Scientist: This site on a thioredoxin family protein from Chloroflexota mixes acidic, basic and small nonpolar side chains along a helix, flanked by a strand and loops. How does an antibody Fv match such varied chemistry?

The target is: MLSIKILGPGCANCHRVEQIAVDALAMLDAEATIQHVTDHDEIGKYSILYTPGLVINEQVVCAGRIPSIDEVASWAEEALGQDQEEEKPK

The starting design is: VH: QVQLVQSGAEVKKPGASVKVSCKASGYRIRNYAMHWVRQAPGQGLEWMGYIFTAVGDKKYNEKFRGKATMTSDTSASTAYMELSSLRSDDTAVYYCARPGPDIVDLYYWGQGTTVTVSS VL: DIVMTQSPSTLSASVGDRVTITCKASQDIDENLAWYQQKPGKAPKLLISDASNLISGVPSRFSGSGSGTEFTLTISSLQPDDFATYFCQQSDMDPWTFGQGTKLEIK

A model of the two together, with the target as the first chain:
């Protein structure tokens, strides 16, 4: 299960990124939690210059622009692959 | 063929509550935010907030926090908005609405539910 | 909250006229503005998104312009079907807010 965070004060672009993330998850048939991070100090912990920020499994994948659905799907797919590799037994 | 169909008009006394339903068809309601907008008689539009079920996100306009409670039932394809402790100035038409494809603005609207609060 | 102020509150015009409605925002909202049309007893209908993006199926006589704090909706040649109330709405910051409305009356 992916953890997605949207960094920003609840702006129009934050709403756009949230919808794109939901659309990308639907394409992948993937589950995630999505959290809006609106507190200025909490946003600052991610070291982005501009909102909206998009964070997948604690990694900032995009900031300061609206990503495409294909970009988000690719980043989400990559994050899912990393989770599977970490779970493989030796 | 996205369609939003709301429950019928309600007449209530002050202090009561009301629960307005918005049944969605033509899409999975968990995949888009459902917004609520009210319009008092002869007045403009007021945004009340939204619920986005797929991601567990809700936002209330602070004016309506504690007055309005938004919920959804994905198995019934229905969003709900409950108004508590009704007062006469809660008399309005209440709309559910959803963003259009690729835009944040509200393209699909329910027909509205008139809630009348009178002594 | 961002206050949206429309002018005029009521506008009377004739079929064929060019009509302009103005919406002012209390702070910079970039292009995050929508225009809605509402006829009596009906839900609002989205006409314009992102200040100038004409929604599919809306007649081309409608156009929007502006950015920042001042926006306009223009109907280039008024038709009988355009009798309605028009609202602007900002989506730049929660809570979303609407202008007070402009009632367009056809003479």

Colleague: The structures here are modeled, so every binding effect is a prediction, not a measurement. Numbering runs sequentially along each chain; binder residues carry VH or VL.

At the start, VH N31 and VH Y32 meet target Q19, while CDR-H2 spans the helix and strand. VL D50 forms a salt bridge with target R16, and CDR-L3 hydrogen-bonds to the backbone of target G10 and A12.

Scientist: What is the expected outcome of VH D57Y relative to the start?

Colleague: Binding likely improves, and this variant becomes the running best. The CDR-H2 aspartate sits near target E18, another negative charge. Tyrosine instead rests against target H36 and T38. VH Y50 also gains packing and a hydrogen bond with target E18, and VL W96 meets target H15. Charge relief and added packing probably both help.

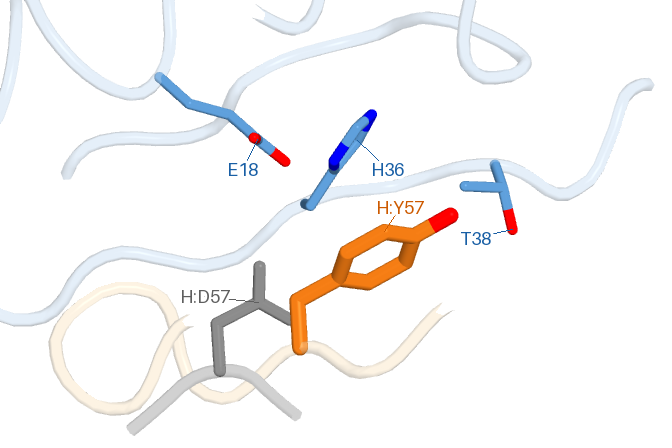
VH D57Y is shown with the old side chain gray, the new one orange, and target E18, H36 and T38 blue. Each close-up shows one of several predicted models, with close polar atoms joined by dashes; the description keeps to bonds found in a majority of the models.

Scientist: With that mutation carried forward, does the VH Y50S variant hold on as well?

Colleague: No, it is predicted to hold on far less well. This CDR-H2 tyrosine lies against target H15 and E18 and hydrogen-bonds to the latter. With serine, no reliable binding arrangement emerges. Its hydroxyl presumably falls short without the ring.

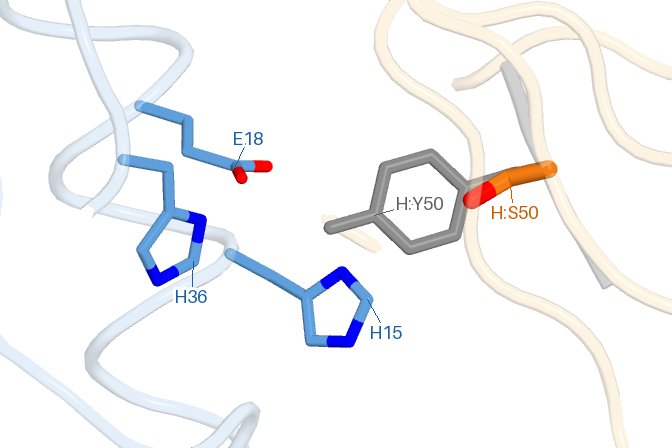
VH Y50S is overlaid on the earlier pose beside target H15, E18 and H36.

Scientist: Does VL D94S leave affinity intact?

Colleague: No, predicted affinity drops sharply. The CDR-L3 aspartate touches target G10, pairs with its backbone and hydrogen-bonds to target H15. The serine variant cannot be placed with confidence, suggesting that the histidine favors a carboxylate partner.

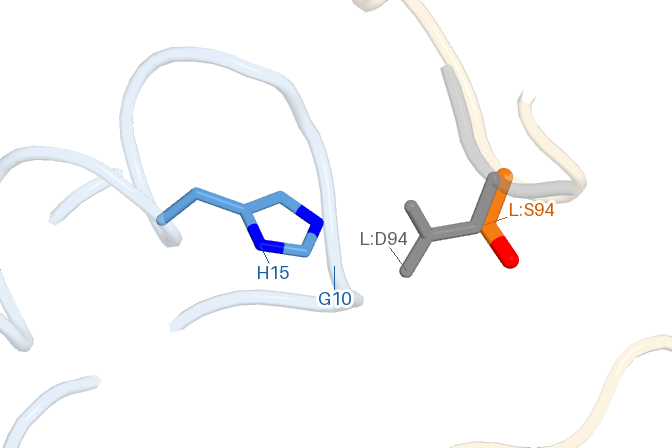
VL D94S is overlaid on the earlier pose beside target G10 and H15.

Scientist: How should VH Y32L compare with the running best?

Colleague: Binding is likely much impaired. The CDR-H1 tyrosine packs against target Q19, which leucine only grazes. The binder shifts: VH Y57 and VH K59 gain hydrogen bonds to target E18 and H36, respectively, but some packing on target E18 and V22 disappears. The new bonds apparently cannot compensate.

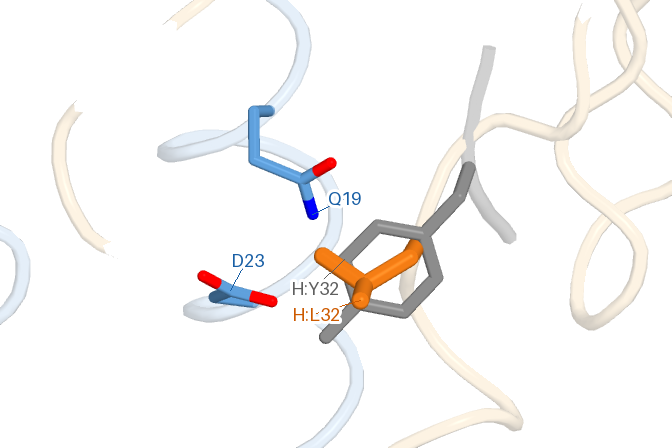
VH Y32L is shown with target Q19 and D23.

Scientist: Does the VH Y50H variant grip the target as well as before?

Colleague: No, its computed grip is far weaker, with no dependable arrangement on the target. Histidine keeps a ring, but is probably too short to reproduce tyrosine's packing on target H15 together with its hydrogen bond to target E18.

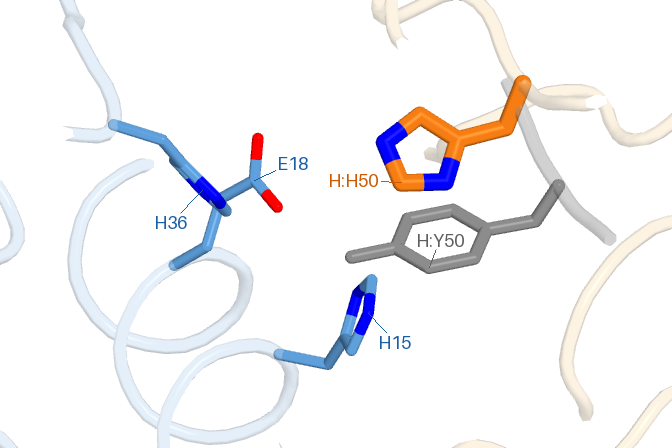
VH Y50H is shown with target H15, E18 and H36.

Scientist: Is affinity preserved with VH F52T?

Colleague: No, expected affinity falls steeply. This CDR-H2 phenylalanine covers target E18, Q19 and V22 on the helix. Threonine yields no convincing complex, plausibly because it cannot span the valine and the nonpolar stems of its polar neighbors.

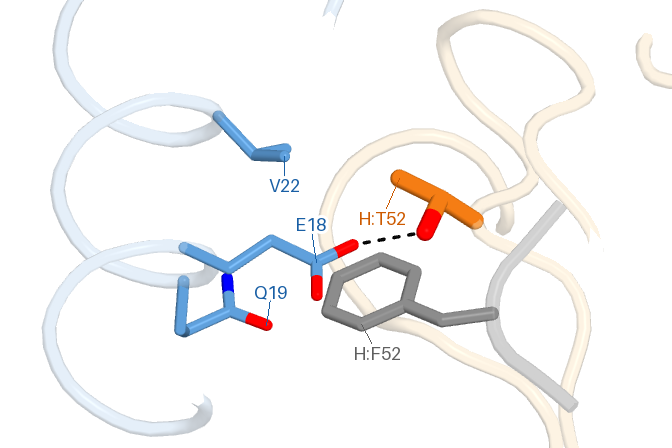
VH F52T is shown with target E18, Q19 and V22.

Scientist: What is the forecast for VL S91W?

Colleague: Binding is likely far below the running best. The CDR-L3 serine only brushes target A12, and tryptophan leaves the binder's placement uncertain. A light contact need not mean spare room, and the large ring may crowd the interface.

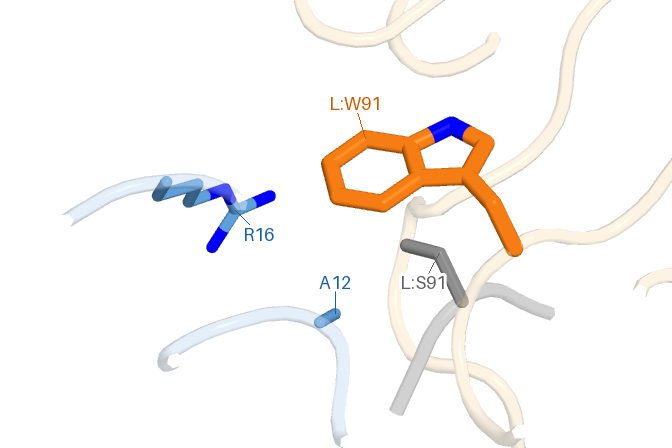
VL S91W is shown with target A12 and R16.

Scientist: Does the VL D92G variant keep its hold?

Colleague: No, it is expected to hold much more weakly. This CDR-L3 aspartate hydrogen-bonds to target A12, backbone to backbone. Glycine could make that bond in principle, yet gives no reliable complex. Losing the side chain may change the loop's shape or flexibility.

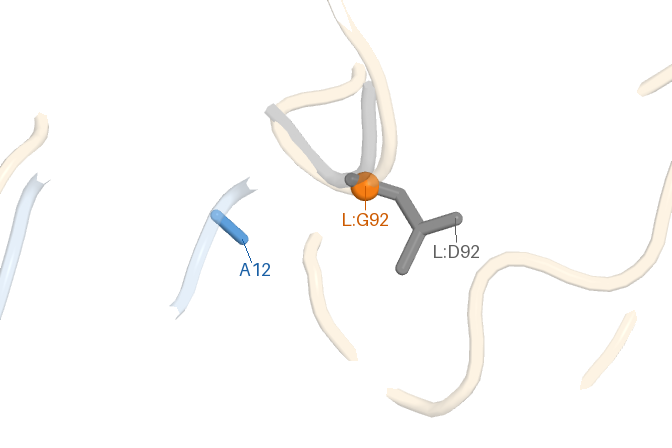
VL D92G is overlaid on the earlier pose beside target A12.

Scientist: Does VL W96T leave affinity intact?

Colleague: No, modeled affinity drops greatly. The CDR-L3 tryptophan lies against target H15, and the threonine variant has no trustworthy placement. A small side chain probably cannot replace the broad surface that the histidine rests on.

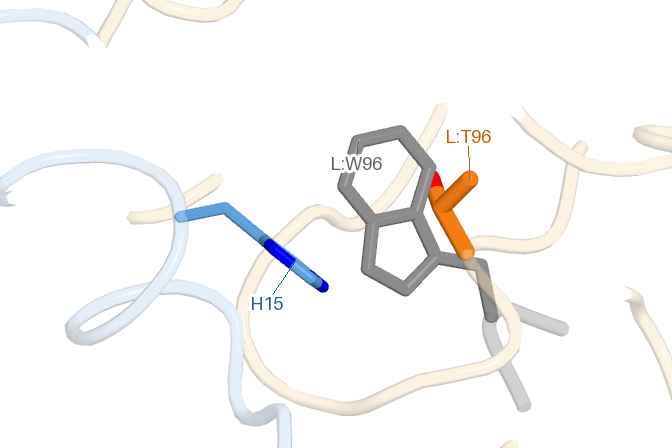
VL W96T is shown with target H15.

Scientist: What outcome is expected for VH A54R?

Colleague: Binding is likely comparable, so the running best keeps alanine. Arginine retains this CDR-H2 position's contact with target V22, reaches target A26 and hydrogen-bonds to the backbone of target A30. The binder shifts, gaining backbone bonds to target I34 and A12 while losing some packing, including VH Y57 on target T38. Gains and losses may cancel.

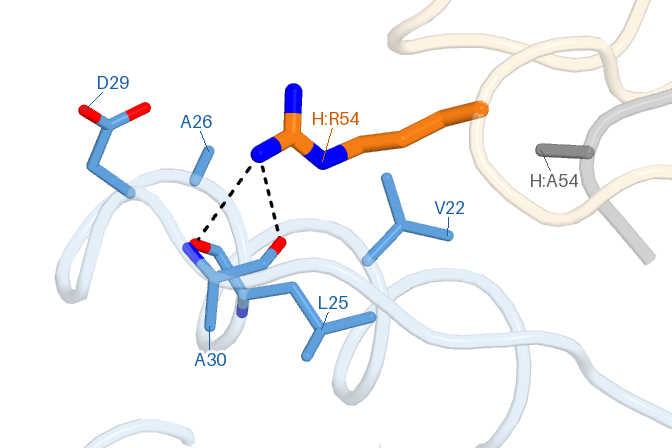
VH A54R is shown with target V22, L25, A26, D29 and A30.

Scientist: Does the VH Y50N variant hold on as well as the running best?

Colleague: No, its predicted hold is far poorer, with no well-defined complex. Asparagine can hydrogen-bond, but lacks tyrosine's reach across target H15 and E18. Together with serine and histidine, it suggests that polarity alone is insufficient here.

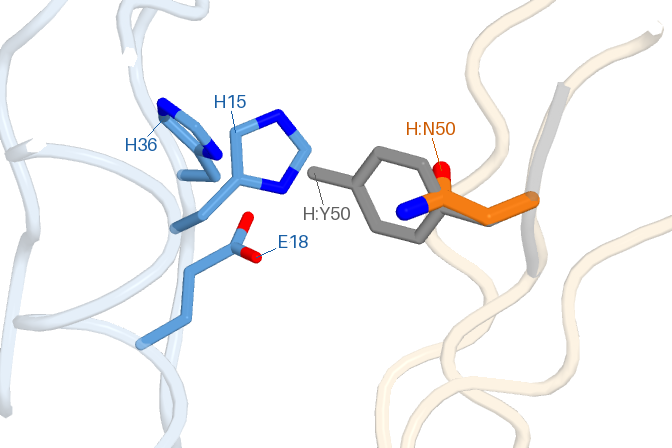
VH Y50N is overlaid on the earlier pose beside target H15, E18 and H36.

Scientist: Is affinity maintained with VH A33H?

Colleague: No, computed affinity falls a long way. This CDR-H1 alanine makes only glancing contact with target Q19, and histidine gives no credible placement. The ring may not fit so close to the helix.

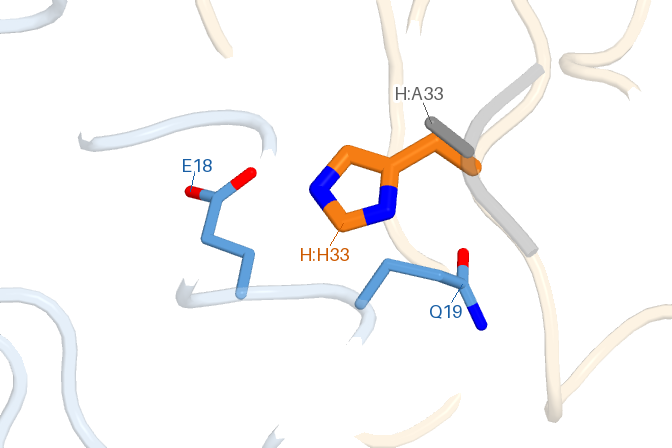
VH A33H is overlaid on the earlier pose beside target E18 and Q19.

Scientist: How is VH Y32T expected to fare?

Colleague: Binding is likely severely impaired, and the binder's position becomes uncertain. Threonine presumably offers target Q19 too little surface compared with the flat face of tyrosine.

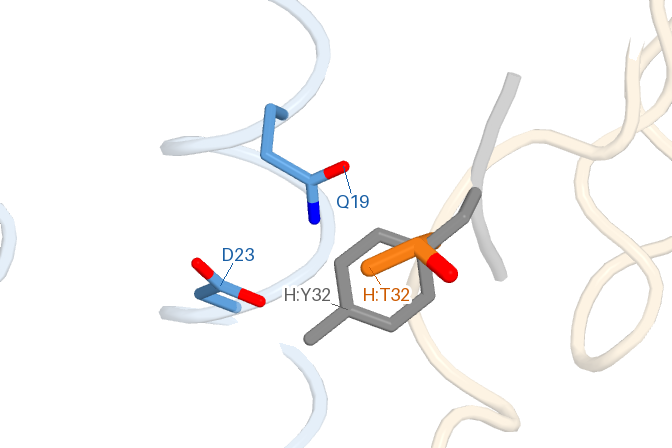
VH Y32T is shown with target Q19 and D23.

Scientist: Does the VH Y32P variant hold on as firmly as the running best?

Colleague: No, it is modeled as far weaker. Proline scarcely reaches target Q19, and the binder moves. Hydrogen bonds appear to target Q19, H15 and E18, but CDR-H2 loses packing on target E18 and H36. Like leucine and threonine, proline points to a need for the aromatic ring.

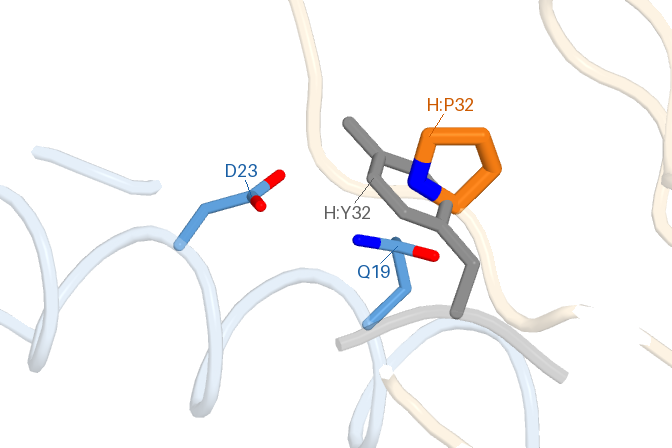
VH Y32P is shown with target Q19 and D23.

Scientist: Does VH V104I leave affinity unchanged?

Colleague: No, predicted affinity actually increases, making this the running best. The CDR-H3 valine packs against target H15 and R16; isoleucine keeps both and reaches target A12. VL S91 gains a backbone hydrogen bond to that alanine, though VH V55 loses contact with target E18. The extra carbon plausibly fills a small gap while preserving valine's branched shape.

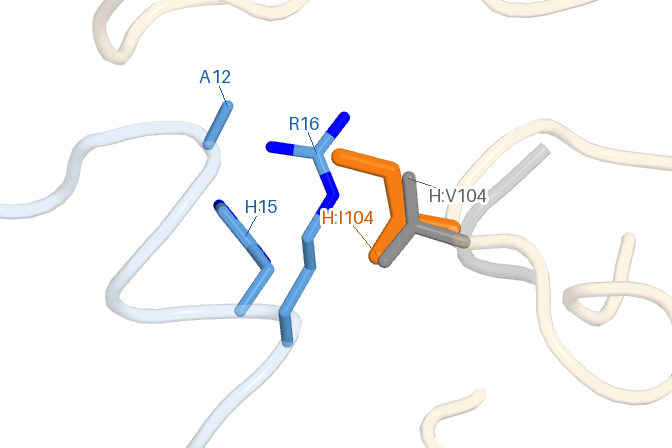
VH V104I is shown with target A12, H15 and R16.

Scientist: With that isoleucine carried forward too, what is expected of VL D92L?

Colleague: Binding is likely much impaired. Aspartate's backbone bonds to target A12, whereas leucine gives no dependable complex. Glycine's flexibility therefore cannot be the whole story at this position, and the backbone contact alone does not explain the loss.

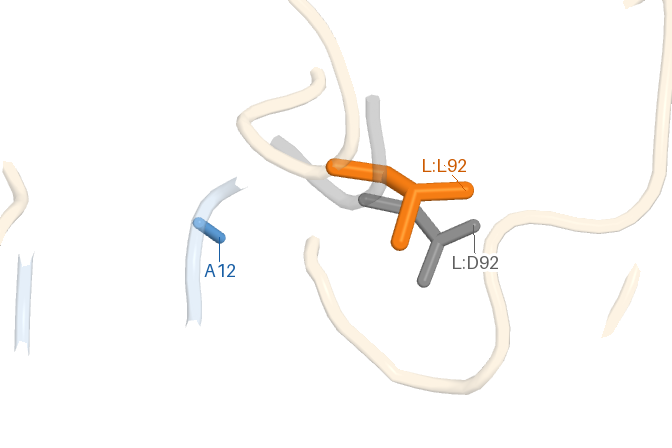
VL D92L is shown with target A12.

Scientist: Does the VL D94T variant still hold on as well?

Colleague: No, its expected hold is far weaker, and it cannot be positioned reliably. Like serine, threonine offers a hydroxyl in place of a carboxylate, which seems inadequate to maintain the contacts with target G10 and H15.

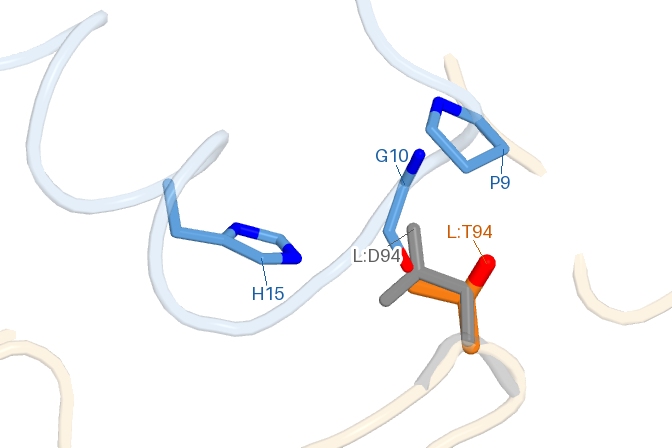
VL D94T is overlaid on the earlier pose beside target P9, G10 and H15.

Scientist: Does VL D92E leave affinity intact?

Colleague: Yes, predicted affinity is about the same, and the running best keeps aspartate. Glutamate preserves the backbone hydrogen bond to target A12. Since glycine and leucine fare poorly, negative charge or polarity may matter, although no side-chain contact shows why.

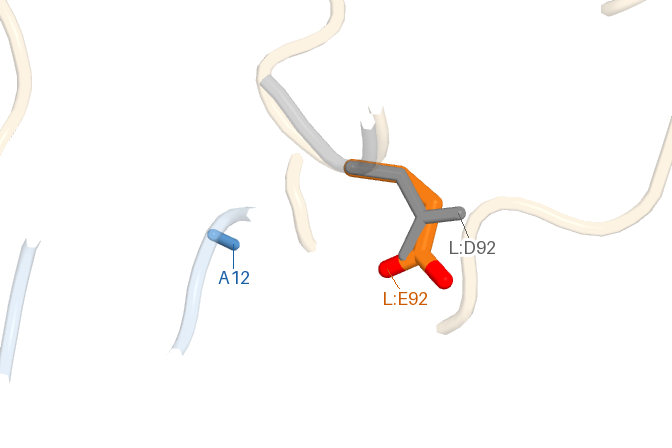
VL D92E is shown with target A12.

Scientist: Which design is best overall?

Colleague: The one combining VH D57Y and VH V104I. It is predicted to bind far better than the start, with moderate confidence in its modeled interface.

Its sequence is: VH: QVQLVQSGAEVKKPGASVKVSCKASGYRIRNYAMHWVRQAPGQGLEWMGYIFTAVGYKKYNEKFRGKATMTSDTSASTAYMELSSLRSDDTAVYYCARPGPDIIDLYYWGQGTTVTVSS VL: DIVMTQSPSTLSASVGDRVTITCKASQDIDENLAWYQQKPGKAPKLLISDASNLISGVPSRFSGSGSGTEFTLTISSLQPDDFATYFCQQSDMDPWTFGQGTKLEIK

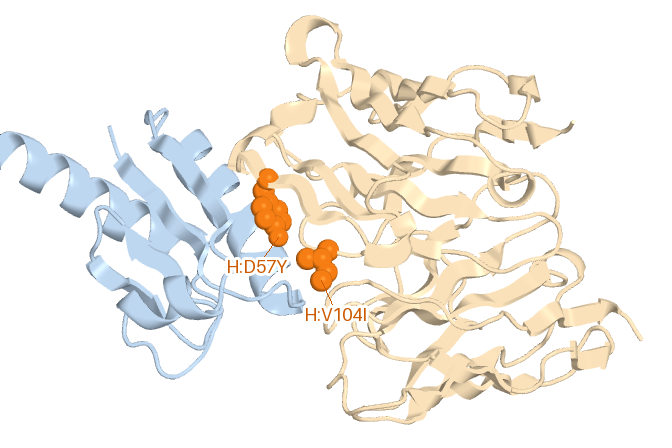
The whole complex shows the target in pale blue and the binder in pale orange, with the VH D57Y and VH V104I side chains as orange spheres.

Scientist: What does this target want from a binder?

Colleague: The predictions favor aromatic side chains along the helix: VH Y32 on target Q19, VH Y50 on target H15 and E18, VH F52 across target E18, Q19 and V22, and VL W96 on target H15. They prefer tyrosine at VH 57, against target H36 and T38, and isoleucine at VH 104, against target A12, H15 and R16.

They also favor keeping CDR-L3's backbone paired with target G10 and A12, with a small residue at VL 91, either acid at VL 92, and aspartate at VL 94. The salt bridge from VL D50 to target R16 persists, though no variant tests it.

They argue against an acid at VH 57 near target E18, smaller replacements for the aromatics, and bulky rings at VH 33 or VL 91. Extra hydrogen bonds bring no predicted benefit in the variants where the binder shifts and gives up existing packing.